The target is an HPt domain-containing protein from Magnetospirillum, and the sequence used may be just one domain of it. The site considered here is a mostly helical surface that mixes nonpolar side chains with polar and charged ones.

Target sequence: MGDDILDRAYLTEMRQWVGDGVFATLMAQAHDNLPPVMAEMLNAWQHGDGAAFLDLAHRMKGAASSVGCRALSLAAHSFMRDPRPAETVSGAEIEALGELTRASLKALRELADQPQEMPVPARPQ

Starting binder, a 63-residue minibinder: MSEREERLRRILRILADFLSDFEYDDDDIKKLLRAIKRFLPLSESEVAEIYNALMRFLRERRR

Modelled complex:
Amino acid sequence: MGDDILDRAYLTEMRQWVGDGVFATLMAQAHDNLPPVMAEMLNAWQHGDGAAFLDLAHRMKGAASSVGCRALSLAAHSFMRDPRPAETVSGAEIEALGELTRASLKALRELADQPQEMPVPARPQ
Amino acid sequence: MSEREERLRRILRILADFLSDFEYDDDDIKKLLRAIKRFLPLSESEVAEIYNALMRFLRERRR
């Protein structure tokens, strides 16, 4: 499976079905909608609000999974497996999540800019 | 089931999964519908089917 930041099989299938134009639209909407979730997680962490942080980790996991951000979804899930108060999440952990969010959005943007980045050389007729 | 019906079902599932995990406003949905009409080789009836399914999804989420 490797350390793929994106679930490329999932995204390739999505792109095959919806086409380049709709795919780009969905990725732009993800770009607008993921950063607010990350910002709310940071805010909950800064205030020690563990209940809000856990709820937001659920939200991040779902949102990241829906757009094929595999690494980000797994990272958000890791905060859910053994729920802990936000004050036990280290600064390094929250920084890493923020960096991963940014990297995930960059990867999505790069993928959307490369029409038909397909492992399958399909010629649908 | 026809290839057309299979394609439509797949598109709707992708869109429904995508929409279920984000907080969309009406503008986001309008942009998505415009992109579907512009870029996908679908008939008017297929576009209407997608539109109706998405509008039902939106109304259920807003209750």
């Amino acid at each position: 499976m490797g350390d793929d930041i994106l679930d490329r099989a999932y995204l390739t299938e999505m792109r095959q079905w919806v086409g380049d134009g709709v795919f780009a639209t969905l990725m732009a909407q993800a770009h607008d909608n993921l950063p607010p979730v990350m910002a709310e997680m940071l805010n909950a962490w800064q205030h020690g609000d563990g209940a809000a942080f856990l709820d937001l980790a659920h939200r991040m996991k779902g949102a990241a999974s829906s757009v094929g951000c595999r690494a980000l979804s797994l990272a958000a899930h890791s905060f859910m497996r053994d729920p802990r108060p936000a004050e036990t999440v280290s600064g390094a952990e929250i920084e890493a999540l923020g960096e991963l969010t940014r990297a995930s959005l960059k990867a999505l943007r790069e993928l959307a800019d490369q029409p038909q980045e397909m492992p399958v050389p399909a010629r649908p007729q | 089931m026809s290839e057309r019906e299979e394609r439509l079902r797949r598109i709707l599932r992708i869109l429904a999964d995508f929409l279920s995990d984000f907080e969309y406003d009406d503008d986001d949905i309008k942009k998505l519908l415009r992109a579907i009409k512009r870029f996908l080789p679908l008939s008017e009836s297929e576009v209407a089917e997608i539109y109706n399914a998405l509008m039902r999804f939106l109304r259920e989420r807003r209750r």

Nothing was measured in a laboratory: every structure and outcome here was computed. Each trial made one or more swaps in the binder's parent sequence, meaning the best design up to that point. The starting binder could not be placed on the target with confidence.

Trial 1 combined Arg10→Leu, Asp21→Leu and Leu40→Tyr, and versus the parent sequence the variant was probably the weaker binder. The swaps removed a charge from the first helix, removed another from the following loop, and put an aromatic ring in a later loop. Neither design had a reliable pose, so no contact could explain the result.

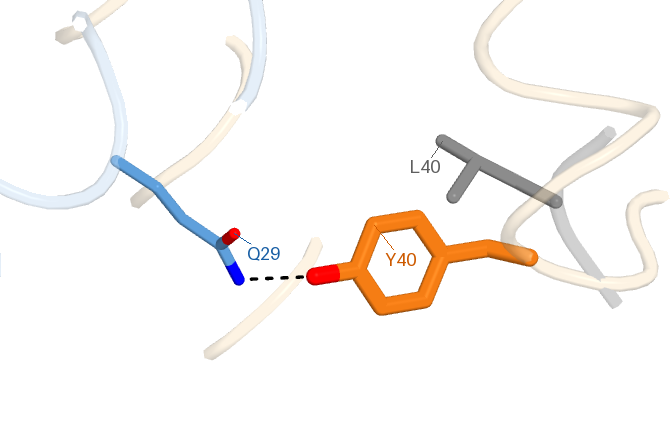
Leu40→Tyr near target Gln29, with the parent overlaid on the variant's pose; in close-ups the old side chain is gray, the new one orange and target residues blue. Here and below, any dashes link polar atoms that lie close in one sampled model; some don't hold up in repeat predictions, and the text doesn't count them.

In trial 2, Ile11→Leu was likely a setback. This first-helix swap kept the side chain's size and nonpolar character and only moved its branch point. Placement stayed uncertain, leaving the cause unknown.

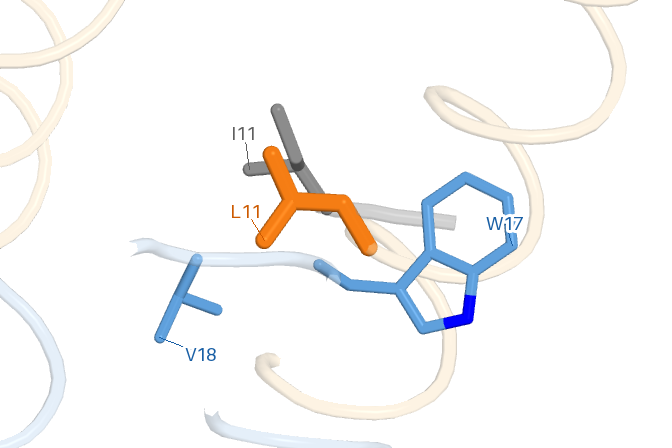
Ile11→Leu with target Trp17 and Val18.

With Ile36→Tyr in trial 3, predicted binding weakened. A larger, partly polar ring may have fitted poorly into the binder's second helix, but there was no dependable interface to inspect.

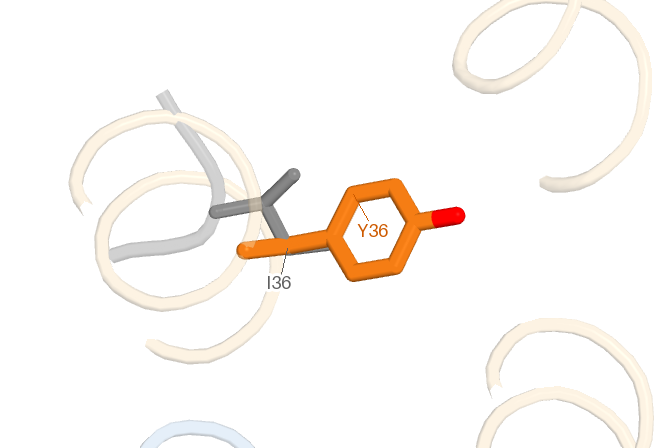
Ile36→Tyr, parent overlaid on the variant's pose, with no target residue close enough to draw.

Computed affinity following Phe18→Gln and Ile36→Thr in trial 4 turned out lower. The first and second helices each traded a hydrophobic side chain for a smaller polar one. The pose remained unresolved, and the two effects could not be separated.

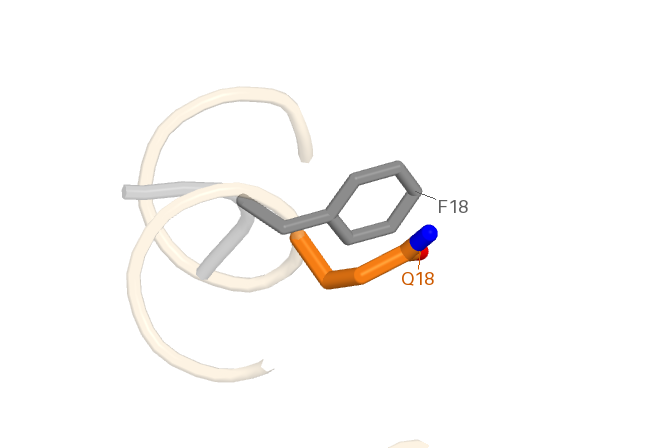
Phe18→Gln, parent overlaid on the variant's pose, with no target residue close enough to draw.

Trial 5 tested Phe18→Val alone, and predicted binding went down. Valine kept this first-helix position nonpolar but gave up much of its bulk. Without a trustworthy pose, the loss could not be traced to any contact.

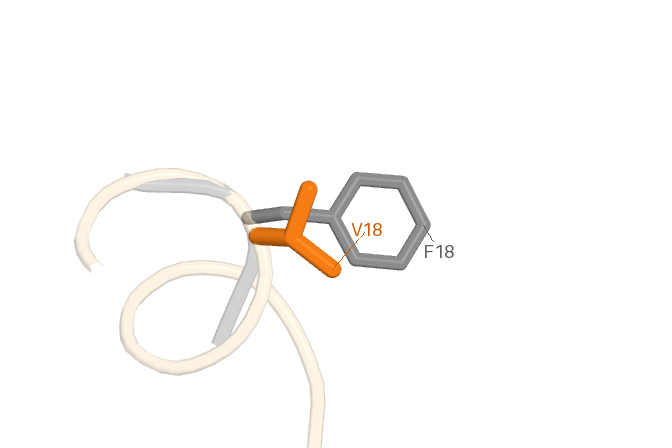
Phe18→Val, parent overlaid on the variant's pose, with no target residue in drawing range.

Trial 6 built Arg7→His, Leu15→Arg and Phe22→Val into the parent sequence, giving what was expected to be a weaker binder. The first helix lost a positive charge at one position and gained one in place of a leucine, while the loop lost an aromatic ring. Again, no convincing complex emerged to show which change mattered.

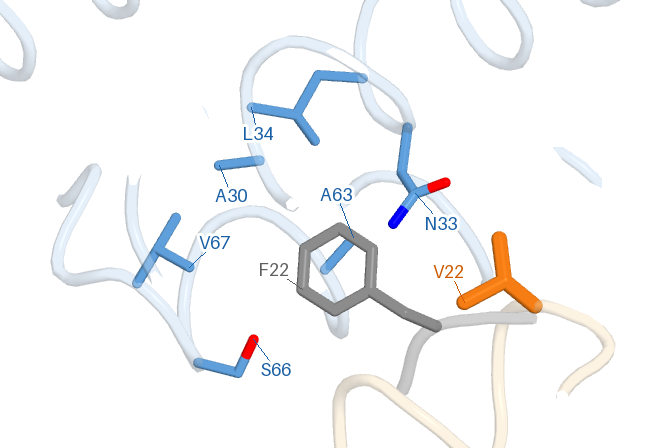
Phe22→Val with target Ala30, Asn33, Leu34, Ala63, Ser66 and Val67.

Trial 7 paired Leu15→Val with Phe18→Leu, and the variant probably bound less well than the parent sequence. Both swaps shrank nonpolar side chains about one turn apart on the first helix. The binder still lacked a settled position, so contacts offered no explanation.

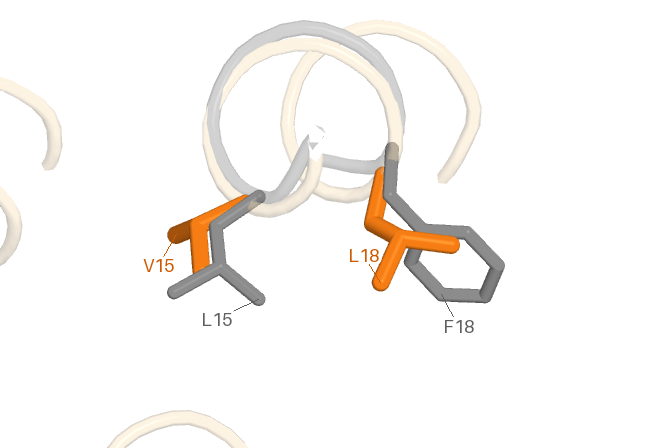
Phe18→Leu and Leu15→Val, parent overlaid on the variant's pose, with no target residue close enough to draw.

In trial 8, Asp17→Arg together with Tyr24→Phe was likely an improvement. A confident pose appeared for the first time. Binder Arg17, in the first helix, hydrogen-bonded to target Ser65 and Ser66 and lay against Ser66, while binder Phe24, in the loop, rested on target Leu26 and Gln29. Arginine's long reach and hydrogen-bond donors plausibly suited the serines, and dropping tyrosine's hydroxyl may have eased packing beside the leucine. Neither swap was tested alone, so they shared the credit, and both entered the parent sequence.

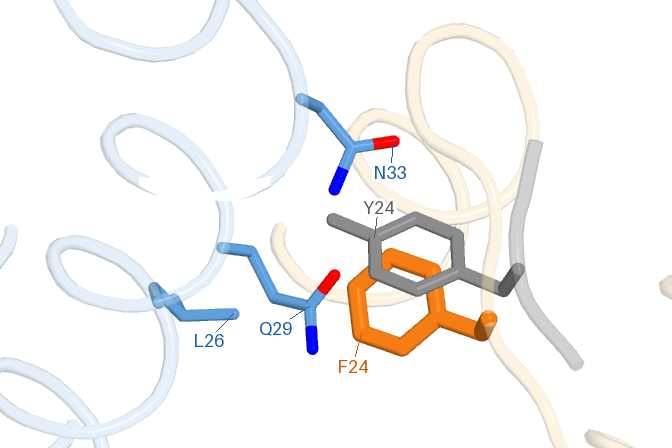
Tyr24→Phe with target Leu26, Gln29 and Asn33.

With Glu6→Tyr and Leu32→Glu in trial 9, modelled binding weakened sharply. In the parent, binder Glu6 on the first helix only grazed target Trp17, and Leu32 on the second helix packed against target Thr25. The variant had no reliable pose. Putting a charge at a nonpolar packing position was a plausible cause, although the new tyrosine may also have contributed.

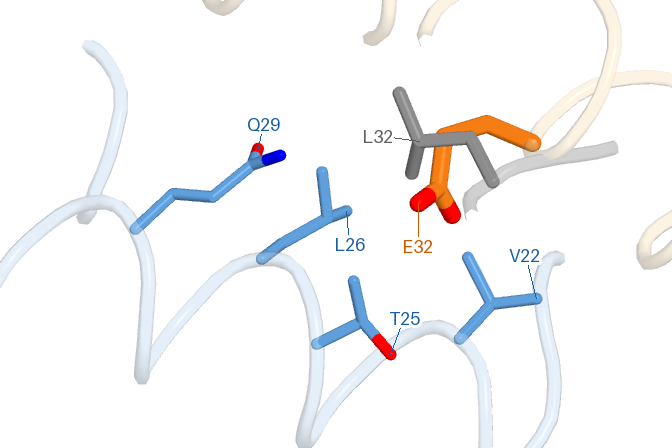
Leu32→Glu with target Val22, Thr25, Leu26 and Gln29.

Predicted affinity following Arg7→Glu in trial 10 turned out far lower. From the first helix, binder Arg7 had hydrogen-bonded to the backbone of target Gln16 and Trp17 and lain against the tryptophan. Glutamate is shorter and cannot donate hydrogen bonds to backbone carbonyls, which probably explains why this single swap was enough to lose the confident pose.

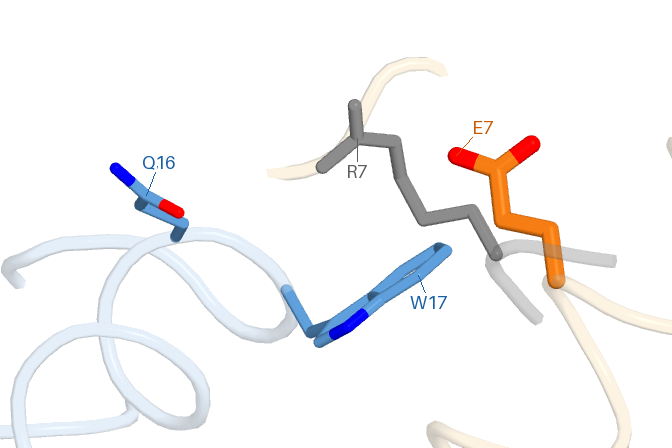
Arg7→Glu with target Gln16 and Trp17.

Trial 11 introduced Arg10→His and Ile11→Ser, and computed binding went down. These first-helix neighbours had done different jobs: binder Arg10 formed a salt bridge with target Glu13 and packed against Trp17, while binder Ile11 contacted target Val18. The variant's placement became uncertain. Histidine is shorter and mostly uncharged, and serine offers little nonpolar surface, so either could have been responsible.

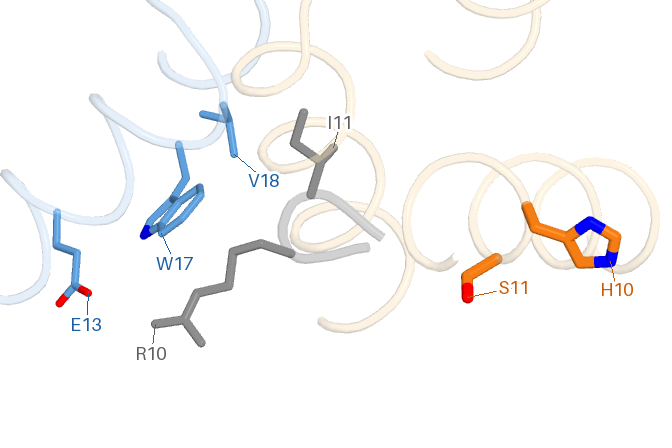
Ile11→Ser and Arg10→His with target Glu13, Trp17 and Val18, the variant overlaid on the parent's pose.

The trial 12 variant added Arg17→Gly and Phe18→Tyr to the parent sequence and was predicted to be a much weaker binder. Binder Arg17 had bonded to target Ser65 and Ser66, and Phe18 had sat among target Met14, Leu26, Met27, Ser66 and Val67. No dependable pose survived. Glycine removed the hydrogen-bonding side chain and may have loosened the first helix, while tyrosine brought a hydroxyl to a largely nonpolar pocket. Their effects were not separated.

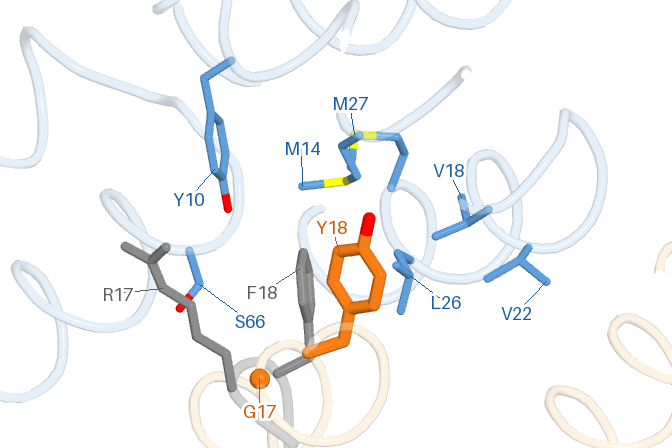
Phe18→Tyr and Arg17→Gly with target Tyr10, Met14, Val18, Val22, Leu26, Met27 and Ser66, the variant overlaid on the parent's pose.

Trial 13 made the single swap Phe39→Leu, and versus the parent sequence the variant was probably a far stronger binder. This second-helix position packed against target Val18 and Gly19 both before and after, so the contacts did not explain the size of the gain. A smaller, more flexible side chain may have let the helix sit more snugly where the glycine exposes the target's backbone. Leu39 was carried forward.

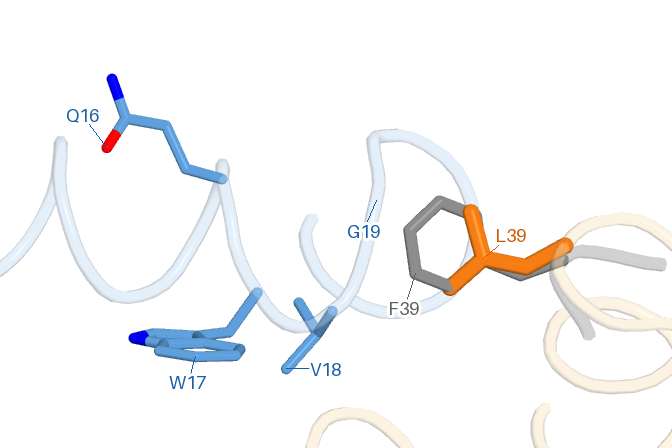
Phe39→Leu with target Gln16, Trp17, Val18 and Gly19.

In trial 14, Arg10→Lys with Phe18→Val was likely a setback. Binder Lys10 packed against target Trp17 as the arginine had. Binder Val18 kept target Leu26 and Ser66 but no longer reached Met14, Met27 or Val67. Elsewhere, binder Ile14 gained contact with target Trp17, while binder Asp21 lost its hydrogen bond and packing with target Ser66, and binder Phe24 left target Leu26. Thinner packing may have cost this variant, though neither swap was isolated on this parent.

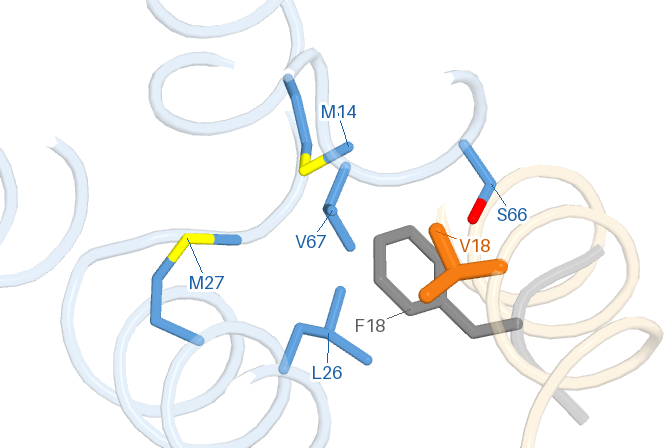
Phe18→Val with target Met14, Leu26, Met27, Ser66 and Val67.

With Ile11→Ser alone in trial 15, predicted binding weakened greatly. Binder Ile11 had packed against target Trp17 and Val18. The variant adopted a different pose, with Ser11 beside target Leu42 and Gln46. The isoleucine therefore seemed to be a hydrophobic anchor that a small polar residue could not replace, consistent with trial 11.

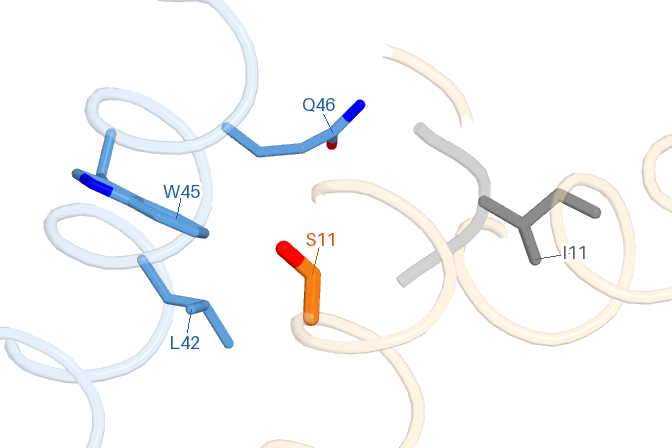
Ile11→Ser with target Leu42, Trp45 and Gln46, the parent overlaid on the variant's pose.

Computed affinity following Ala35→Leu in trial 16 was essentially unchanged. Both side chains packed against target Gly21 and Val22 from the second helix, so the extra bulk found no new partner. Binder Arg61 also came near the like-charged target Arg59, with unclear effect. The parent sequence kept its alanine.

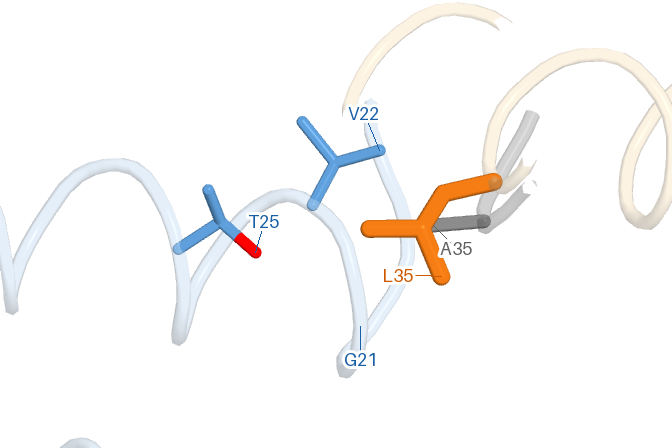
Ala35→Leu with target Gly21, Val22 and Thr25.

Trial 17 tested Arg63→Gln, and predicted binding stayed about where it was. Neither side chain at the binder's C-terminal tip made lasting contact with the target, which probably explains why removing the charge mattered so little. The swap was not kept.

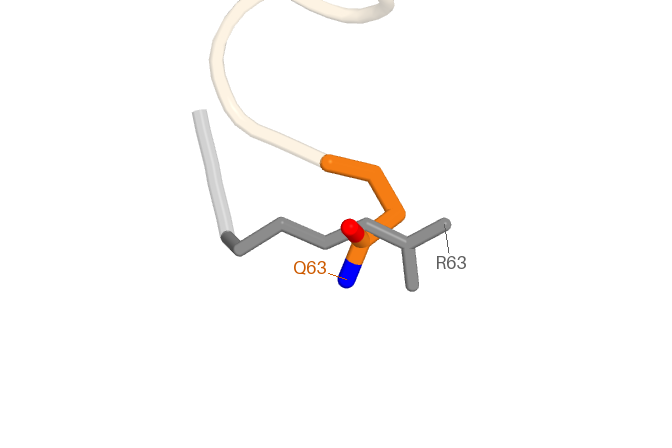
Arg63→Gln, parent overlaid on the variant's pose, with no target residue close enough to draw.

Trial 18 built Arg10→Lys, Phe18→Val and Asp21→Ala into the parent sequence, and the result was expected to bind far more weakly. Binder Lys10 kept target Trp17 and added a salt bridge to Glu13. Binder Val18 again held only target Leu26 and Ser66, and binder Phe24 lost target Leu26. In the loop, binder Ala21 touched target Ala63, whereas the aspartate had hydrogen-bonded and packed with Ser66. Asp21→Ala was the only difference from trial 14 and so appeared to deepen the loss. Since trial 14 had also lacked the Ser66 bond, the aspartate may have mattered for the loop's shape instead.

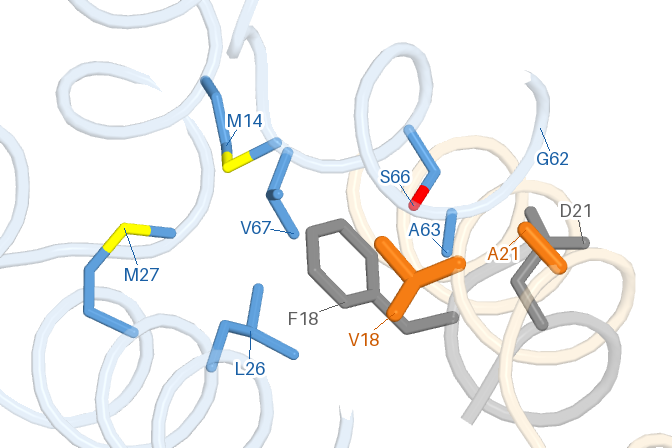
Phe18→Val and Asp21→Ala with target Met14, Leu26, Met27, Gly62, Ala63, Ser66 and Val67.

Trial 19 combined Arg10→Lys, Phe18→Val and Asp28→Thr, and versus the parent sequence the variant was probably the stronger binder. Binder Lys10, Val18, Ile14, Asp21 and Phe24 showed the same contact changes as in trial 14. On the second helix, binder Thr28 kept the aspartate's hydrogen bond to target Gln29 and also packed against it, while binder Leu19 gained contact with target Leu26. Asp28→Thr alone distinguished this variant from trial 14, so it earned the credit for the reversal, at least alongside the other two swaps. Threonine offers a hydroxyl for bonding and a methyl group for packing, which plausibly suited the neutral glutamine. All three swaps were kept.

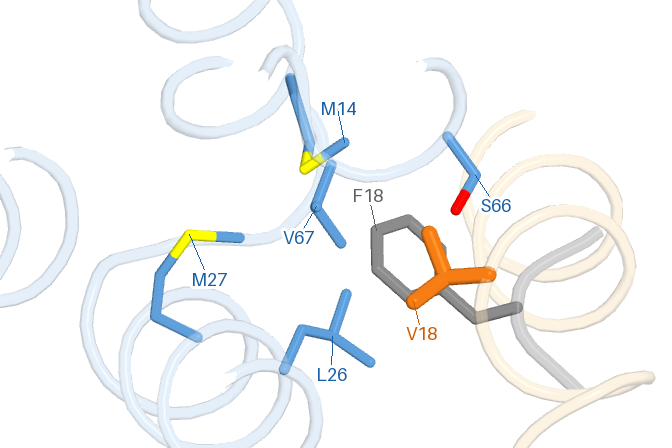
Phe18→Val with target Met14, Leu26, Met27, Ser66 and Val67.

The trial 19 variant was the best design overall, with a confident modelled interface and far better predicted binding than the start. It carried Arg10→Lys, Asp17→Arg, Phe18→Val, Tyr24→Phe, Asp28→Thr and Phe39→Leu.

Final sequence: MSEREERLRKILRILARVLSDFEFDDDTIKKLLRAIKRLLPLSESEVAEIYNALMRFLRERRR

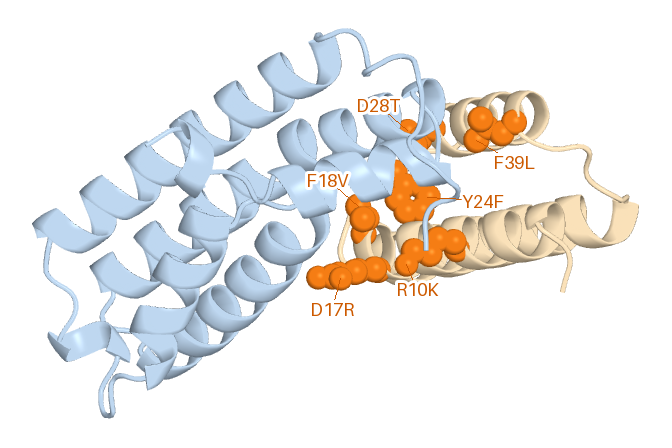
The whole final complex, with the target in pale blue, the binder in pale orange and side chains that differ from the start as orange spheres.

The predictions favored a binder that covered the target's Met14, Trp17, Val18, Val22 and Leu26 with nonpolar side chains. On the first helix, binder Ile11 and Ile14 gathered around target Val18, and binder Leu15, Val18 and Leu19 met target Leu26. Binder Phe22 lay across target Gln29, Ala30, Asn33, Ala63 and Val67. On the second helix, binder Leu32 covered target Val22 and Thr25, position 35 accepted alanine or leucine, and position 39 did much better with leucine than with phenylalanine.

Around this core, the models favored arginine at binder position 7 for the target backbone at Gln16 and Trp17, and threonine at position 28 for target Gln29. Binder Arg17 reached target Ser65, Ser66 and Tyr10, although it was never tested alone. Its partner swap left Phe24 without a target contact in the final design. At binder position 10, both arginine and lysine packed against target Trp17. Position 18 depended on context, since valine came out ahead only in the company of Thr28.

The clearest things to avoid, by these predictions, were glutamate at binder position 7, serine at position 11 and, alongside Lys10 and Val18, alanine at position 21. A charge at position 32 and glycine at position 17 were also suspect, though each was tried only with another swap.